Interviewer: A lone tryptophan sits on a helix in the site we want to cover on TusA, a sulfurtransferase from Pseudomonadota.

The target sequence is: MAHYDLDARRLLCPMPVIKTQNMAKKLAHGDTLTVLATDPGAKHDLPCWCRINGHKLIECKDLDGEIHITLELIKD

The starting minibinder, 86 residues long, is: SKHYTILIRGKKVDEELINEAREAFKKVAKKNNIPTISDEEFERMFRKAAKKGSGVEAKLKNNYSLMIDVSASDNPIVLILIGKEN

How do they meet?

Designer: Every structure and binding effect here is a computed prediction, with no laboratory measurement behind it. That tryptophan, W49, lies against the binder's L81. The binder's strands cover a nonpolar patch that also includes the target's P14, V17, I18, C48 and I52, bordered by polar Q21, D45, R51 and N53.

Interviewer: Is there any binding benefit from S54Q in the binder?

Designer: No predicted benefit, no harm. This loop serine rests against the target's G41. The longer glutamine also reaches H44, apparently to little effect, so the starting sequence remains the working design.

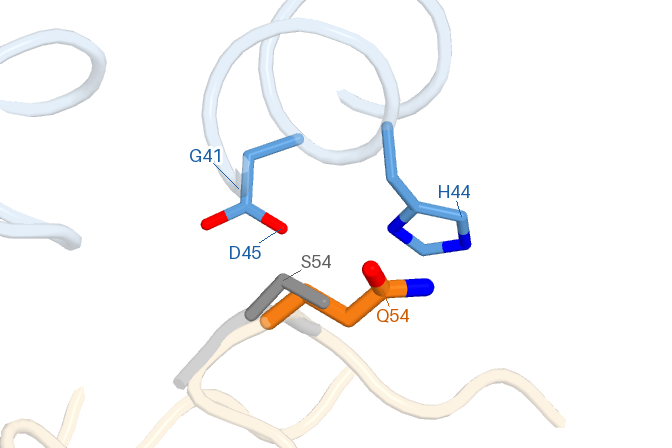
S54Q is shown with the old side chain in gray, the new one in orange, and target residues G41, H44 and D45 in blue. Here and below, any dashes link polar atoms that lie close in one sampled model; some don't hold up in repeat predictions, and the text doesn't count them.

Interviewer: In what direction, if any, would S1R+I82V move binding?

Designer: Predicted binding stays put. The binder's S1 grazes the target's N53 and D76, while arginine grazes only N53. On strand 4, isoleucine and valine alike just brush the target's I52. Neither substitution is kept.

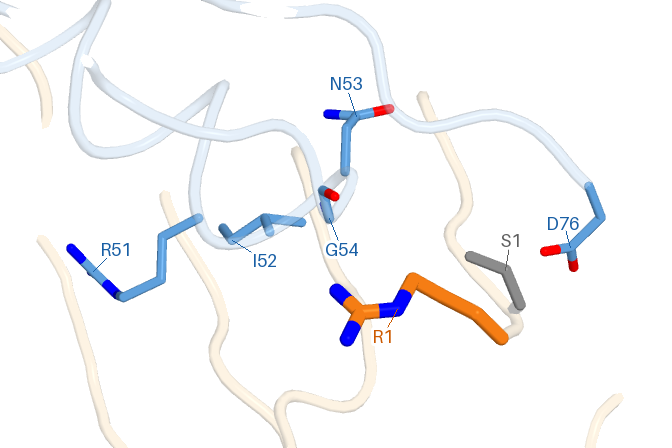
S1R is shown with target residues including N53 and D76.

Interviewer: In the model, does S65M tighten or loosen the complex?

Designer: Neither; the modelled complex is about as tight as before. Either side chain on strand 3 lies against the target's I52, while the binder's E85 stops packing against the target's R51. The greasier methionine brings no net gain, so serine stays.

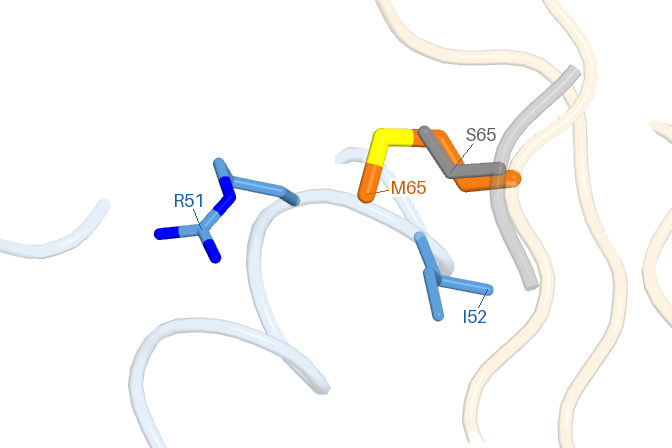
S65M is shown with the target's R51 and I52.

Interviewer: Does I77Y offer any benefit?

Designer: None. It's a predicted liability. The isoleucine on strand 4 sits against the target's P14, and with tyrosine the binder has no reliable placement. A large aromatic ring may fit poorly beside that proline.

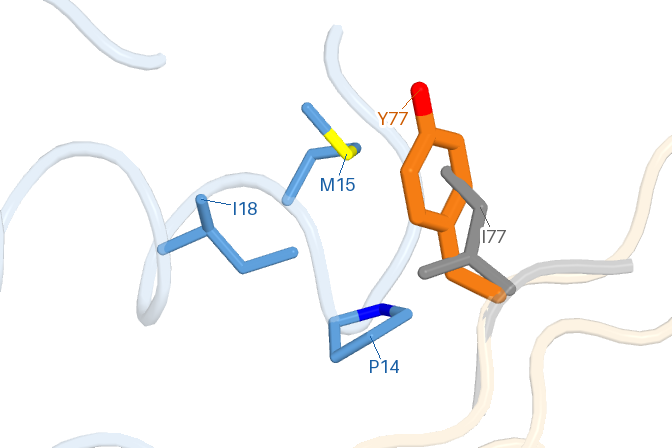
I77Y is shown with the target's P14, M15 and I18.

Interviewer: Which way would S71F+L81F move binding?

Designer: Downward, in the prediction. The binder's loop residue S71 skims the target's C13 and P14, while L81 on strand 4 nestles against W49 and I52. The variant has no dependable pose. Crowding is plausible, but either phenylalanine could be responsible.

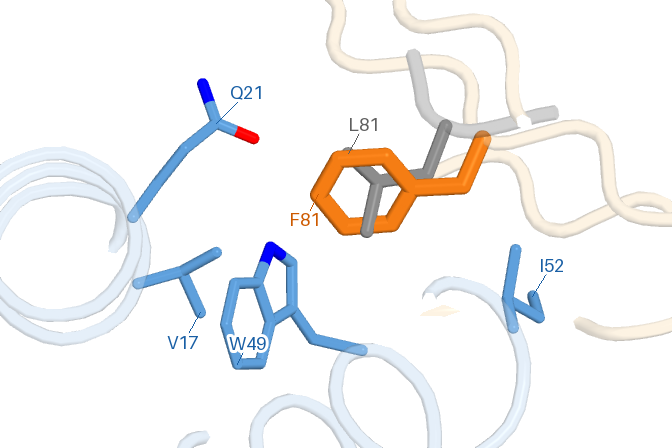
L81F is shown with the target's V17, Q21, W49 and I52.

Interviewer: Does E57F tighten or loosen the complex?

Designer: Neither, in predicted strength, although the pose changes. The glutamate on strand 2 touches the target's C48 and forms a salt bridge with R51. Phenylalanine instead meets the target's nonpolar P14, M15 and I18. A similar result can therefore conceal a different interface. The working design stays as it is.

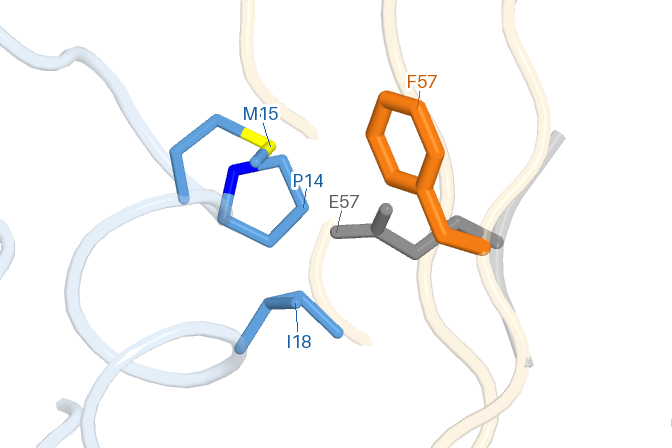
E57F is shown with the target's P14, M15 and I18, with the old binder laid onto the new pose.

Interviewer: Is anything gained from G55W+E85D?

Designer: Nothing. It's a large predicted liability. The binder's G55 hydrogen-bonds through its backbone to the target's D45, and E85, in another loop, pairs with R51. The variant cannot be placed with confidence. Tryptophan may crowd the glycine's close approach, and aspartate may be too short, but their effects aren't separated.

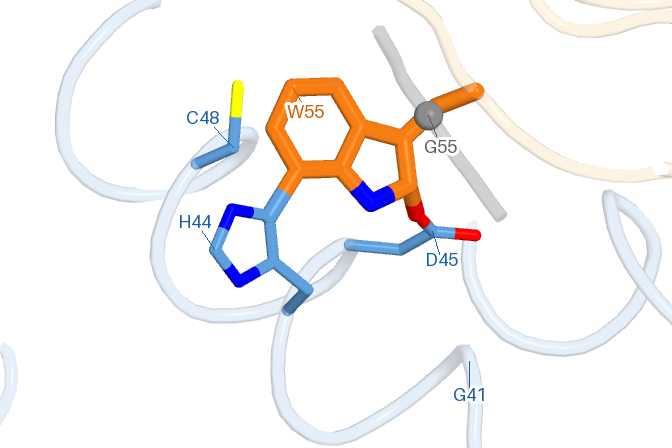
G55W is shown with the target's G41, H44, D45 and C48.

Interviewer: Where would M67Q take binding?

Designer: Sharply downward, by prediction. Methionine on strand 3 lies against the target's C48, and glutamine leaves no trustworthy pose. The two side chains are similar in size, which suggests that this spot needs nonpolar character. Burying an amide without hydrogen-bond partners is generally costly.

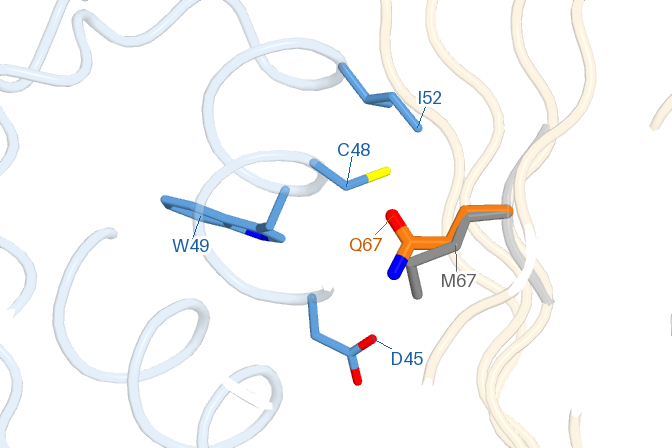
M67Q is shown with the target's D45, C48, W49 and I52, with the variant laid onto the earlier pose.

Interviewer: Is the complex tighter or looser with T5S+N63G?

Designer: Tighter, as modelled, and this becomes the working design. On strand 1, serine keeps threonine's hydrogen bond to the target's Q21 but gives up the packing there. Binder loop position 63 has no lasting target contact either way. Elsewhere, the binder's I77 now reaches the target's M15, and L79 reaches I18. The strands may settle differently, though neither substitution can take sole credit.

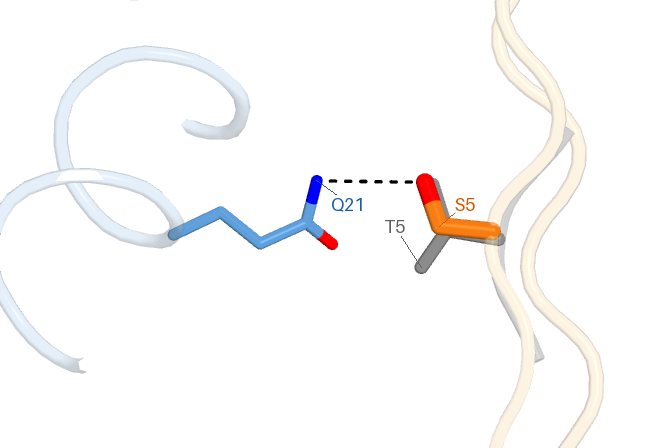
T5S is shown with the target's Q21.

Interviewer: Any binding benefit from L7I+E57D?

Designer: Yes, a predicted benefit, and both join the working design. Isoleucine on strand 1 keeps leucine's contact with the target's I18. Aspartate preserves the salt bridge to the target's R51, trading glutamate's packing against H44 and C48 for a hydrogen bond to H44. The binder's M67 also gains contact with the target's D45. The shorter acid may fit better, but its contribution isn't isolated.

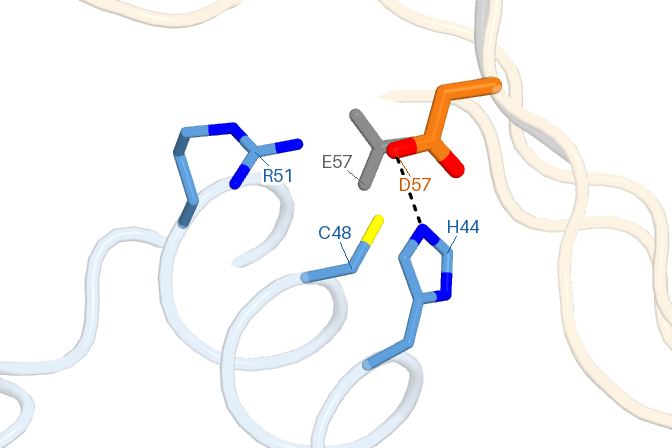
E57D is shown with the target's H44, C48 and R51.

Interviewer: In what direction would M67Y+G83I move binding?

Designer: Far downward, in the model. The binder's M67 rests on the target's D45 and C48, while G83 on strand 4 only brushes I52. Both substitutions add bulk, and no convincing pose emerges. A rigid ring may not fit where flexible methionine does, though the isoleucine could also be at fault.

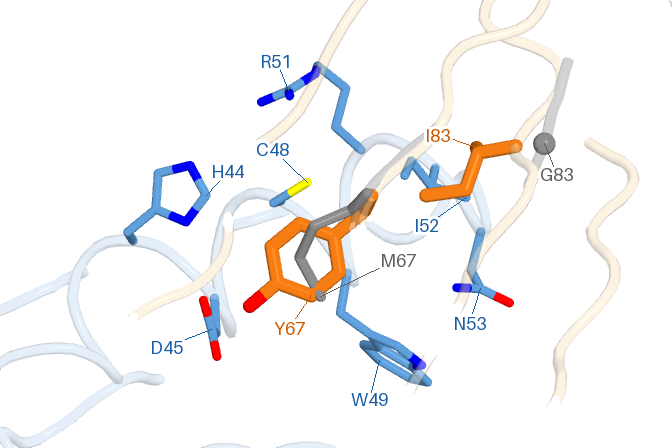
M67Y+G83I is laid onto the earlier pose, with target residues including D45, C48 and I52.

Interviewer: Does D57T+M67W tighten or loosen things?

Designer: It greatly loosens the modelled complex, leaving the binder's placement uncertain. Threonine removes the charge that pairs with the target's R51, and tryptophan puts a broad ring where methionine meets D45 and C48. Either could account for the loss.

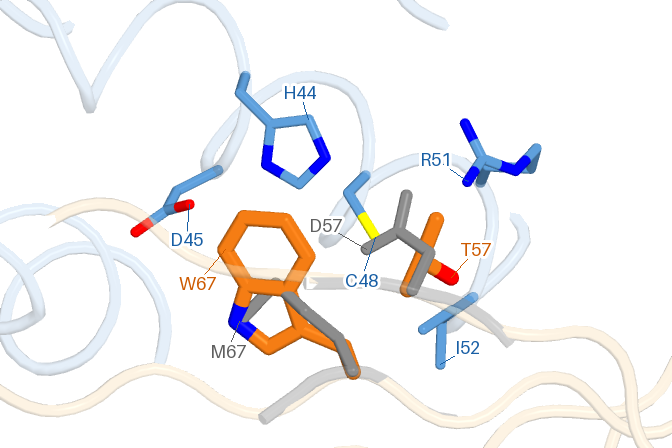
D57T+M67W is laid onto the earlier pose, with target residues including H44, D45, C48 and R51.

Interviewer: Does binding benefit from E85K?

Designer: No, it's predicted to suffer. The loop glutamate lies against the target's R51 and forms a salt bridge with it, whereas lysine hardly reaches it. Replacing an attraction with like charges is the likely cost.

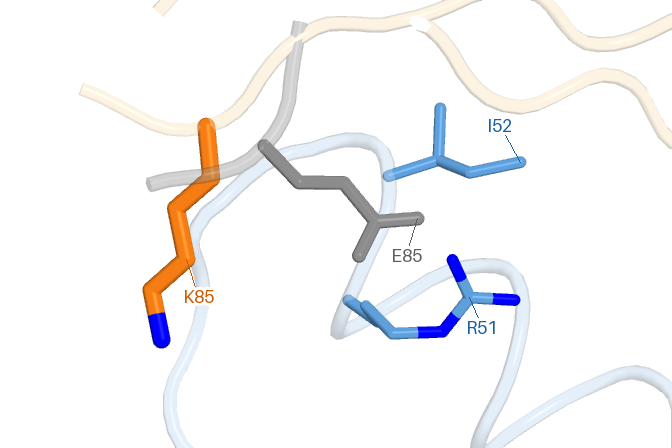
E85K is shown with the target's R51 and I52.

Interviewer: Which way would I7E shift affinity?

Designer: Predicted affinity goes down. The binder's isoleucine covers the target's I18, while glutamate forms a salt bridge with R51 in a different pose. A charge probably suits the original nonpolar contact poorly, and the new pairing apparently fails to compensate.

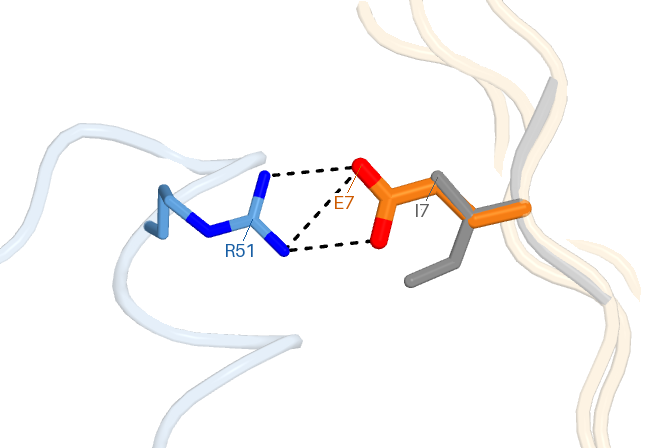
I7E is shown with the target's R51, with the old binder laid onto the new pose.

Interviewer: Would E85W make the complex tighter or looser?

Designer: Looser, in the model. Tryptophan gives up glutamate's salt bridge and only skims the target's R51. The binder's S1 gains hydrogen bonding to the target's D76, but that seems insufficient. As with lysine, losing the acid probably matters.

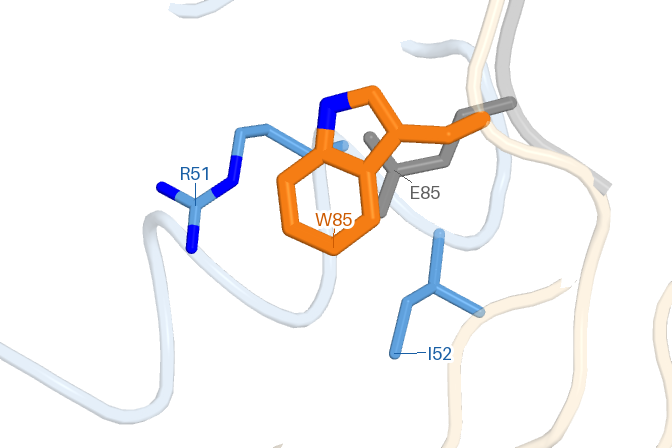
E85W is shown with the target's R51 and I52.

Interviewer: Is there any benefit from D69K+E85D?

Designer: None. It's a severe predicted liability. On strand 3, D69 touches the target's P14 and sits near the like-charged D45. Lysine makes a salt bridge with D45 and lies against C13 and P14, but aspartate at binder position 85 loses the bridge to R51.

The binder's S54 and S71 gain contact with the target's H44 and C13, respectively. Meanwhile G55 loses a backbone hydrogen bond to H44, M67 leaves D45, and I77 leaves M15. One attractive new charge pair doesn't ensure improvement, and the blame can't be divided between these substitutions.

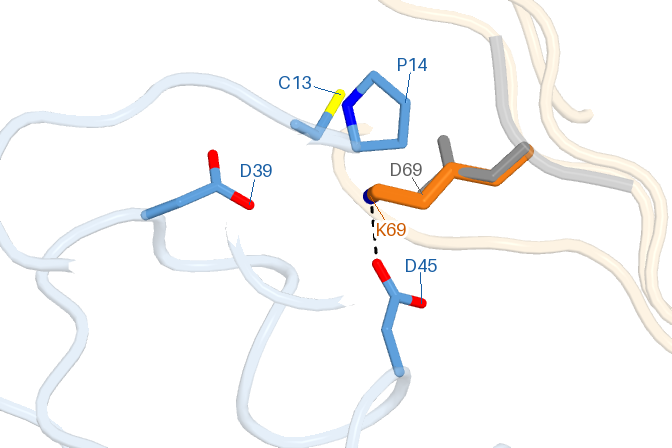
D69K is shown with the target's C13, P14, D39 and D45.

Interviewer: In what direction does K84Y move binding?

Designer: Steeply downward, as computed. Lysine and tyrosine at this strand 4 position both make only glancing contact with the target's I52. The contacts don't explain the result.

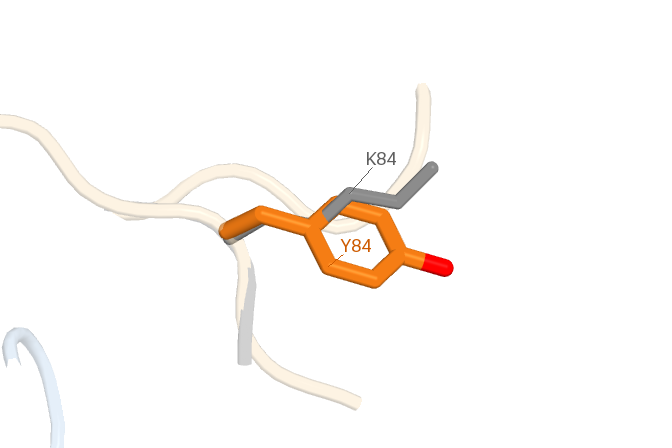
K84Y is shown with no target residue close enough to be drawn.

Interviewer: Does D69L tighten or loosen the complex?

Designer: It greatly tightens the modelled complex and enters the working design. Leucine keeps the contact with the target's P14 and adds C13, V17 and D45. The likely explanation is that it removes repulsion from D45 while covering nonpolar surface.

The binder's D57 also gains packing against the target's C48. The improvement comes despite G55 losing its backbone bond to H44, I77 its contact with M15, and L79 its contact with I18.

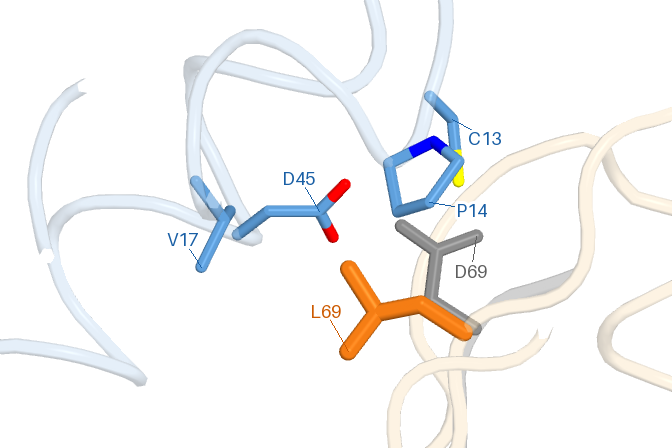
D69L is shown with the target's C13, P14, V17 and D45.

Interviewer: Any binding benefit from S65F+M67W?

Designer: None; the predicted harm is large. Phenylalanine keeps serine's contact with the target's I52, and tryptophan extends methionine's contacts to V17, W49 and I52. The binder's L79 regains I18, but D57 loses its hydrogen bond to H44 and its contact with C48, and L81 leaves W49. The rings may win their contacts by displacing well-fitted neighbours.

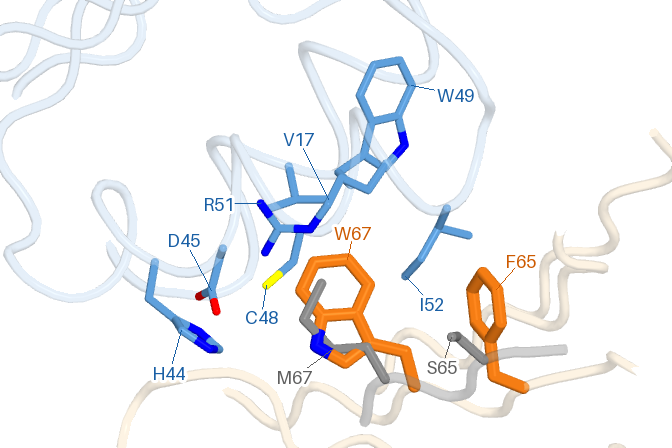
S65F+M67W is shown with target residues including V17, H44, C48, W49 and I52.

Interviewer: Which design comes out best overall?

Designer: The one carrying T5S+L7I+E57D+N63G+D69L. It is predicted to bind far better than the start, with a confidently modelled interface.

Its sequence is: SKHYSIIIRGKKVDEELINEAREAFKKVAKKNNIPTISDEEFERMFRKAAKKGSGVDAKLKNGYSLMILVSASDNPIVLILIGKEN

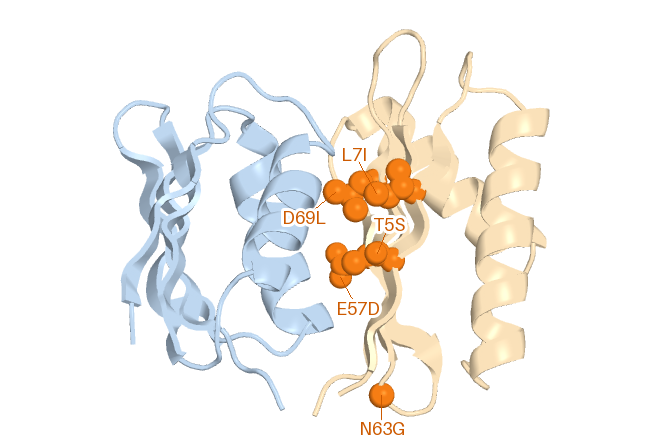
The whole final complex is shown with the target in pale blue, the binder in pale orange, and side chains that differ from the start as orange spheres.

Interviewer: What does this target want from a binder?

Designer: The predictions favor a nonpolar centre of medium-sized, nonaromatic side chains. The clearest case is binder L69, against the target's C13, P14, V17 and D45. Around it, binder M67 covers the target's C48, I7 meets I18, I77 and L79 share P14, and L81 lies against W49 and I52.

At the rim, they favor polar partners. Binder D57 and E85 both pair with the target's R51, and D57 also hydrogen-bonds to H44. Binder H3 and S5 hydrogen-bond to the target's N53 and Q21, respectively, and the backbone of G55 to D45.

They argue against acids at binder positions 7 and 69, glutamine at 67, tyrosine at 77 or 84, and replacing E85. Aromatic rings at 55, 67 and 81 also look risky, although that evidence comes only from paired substitutions.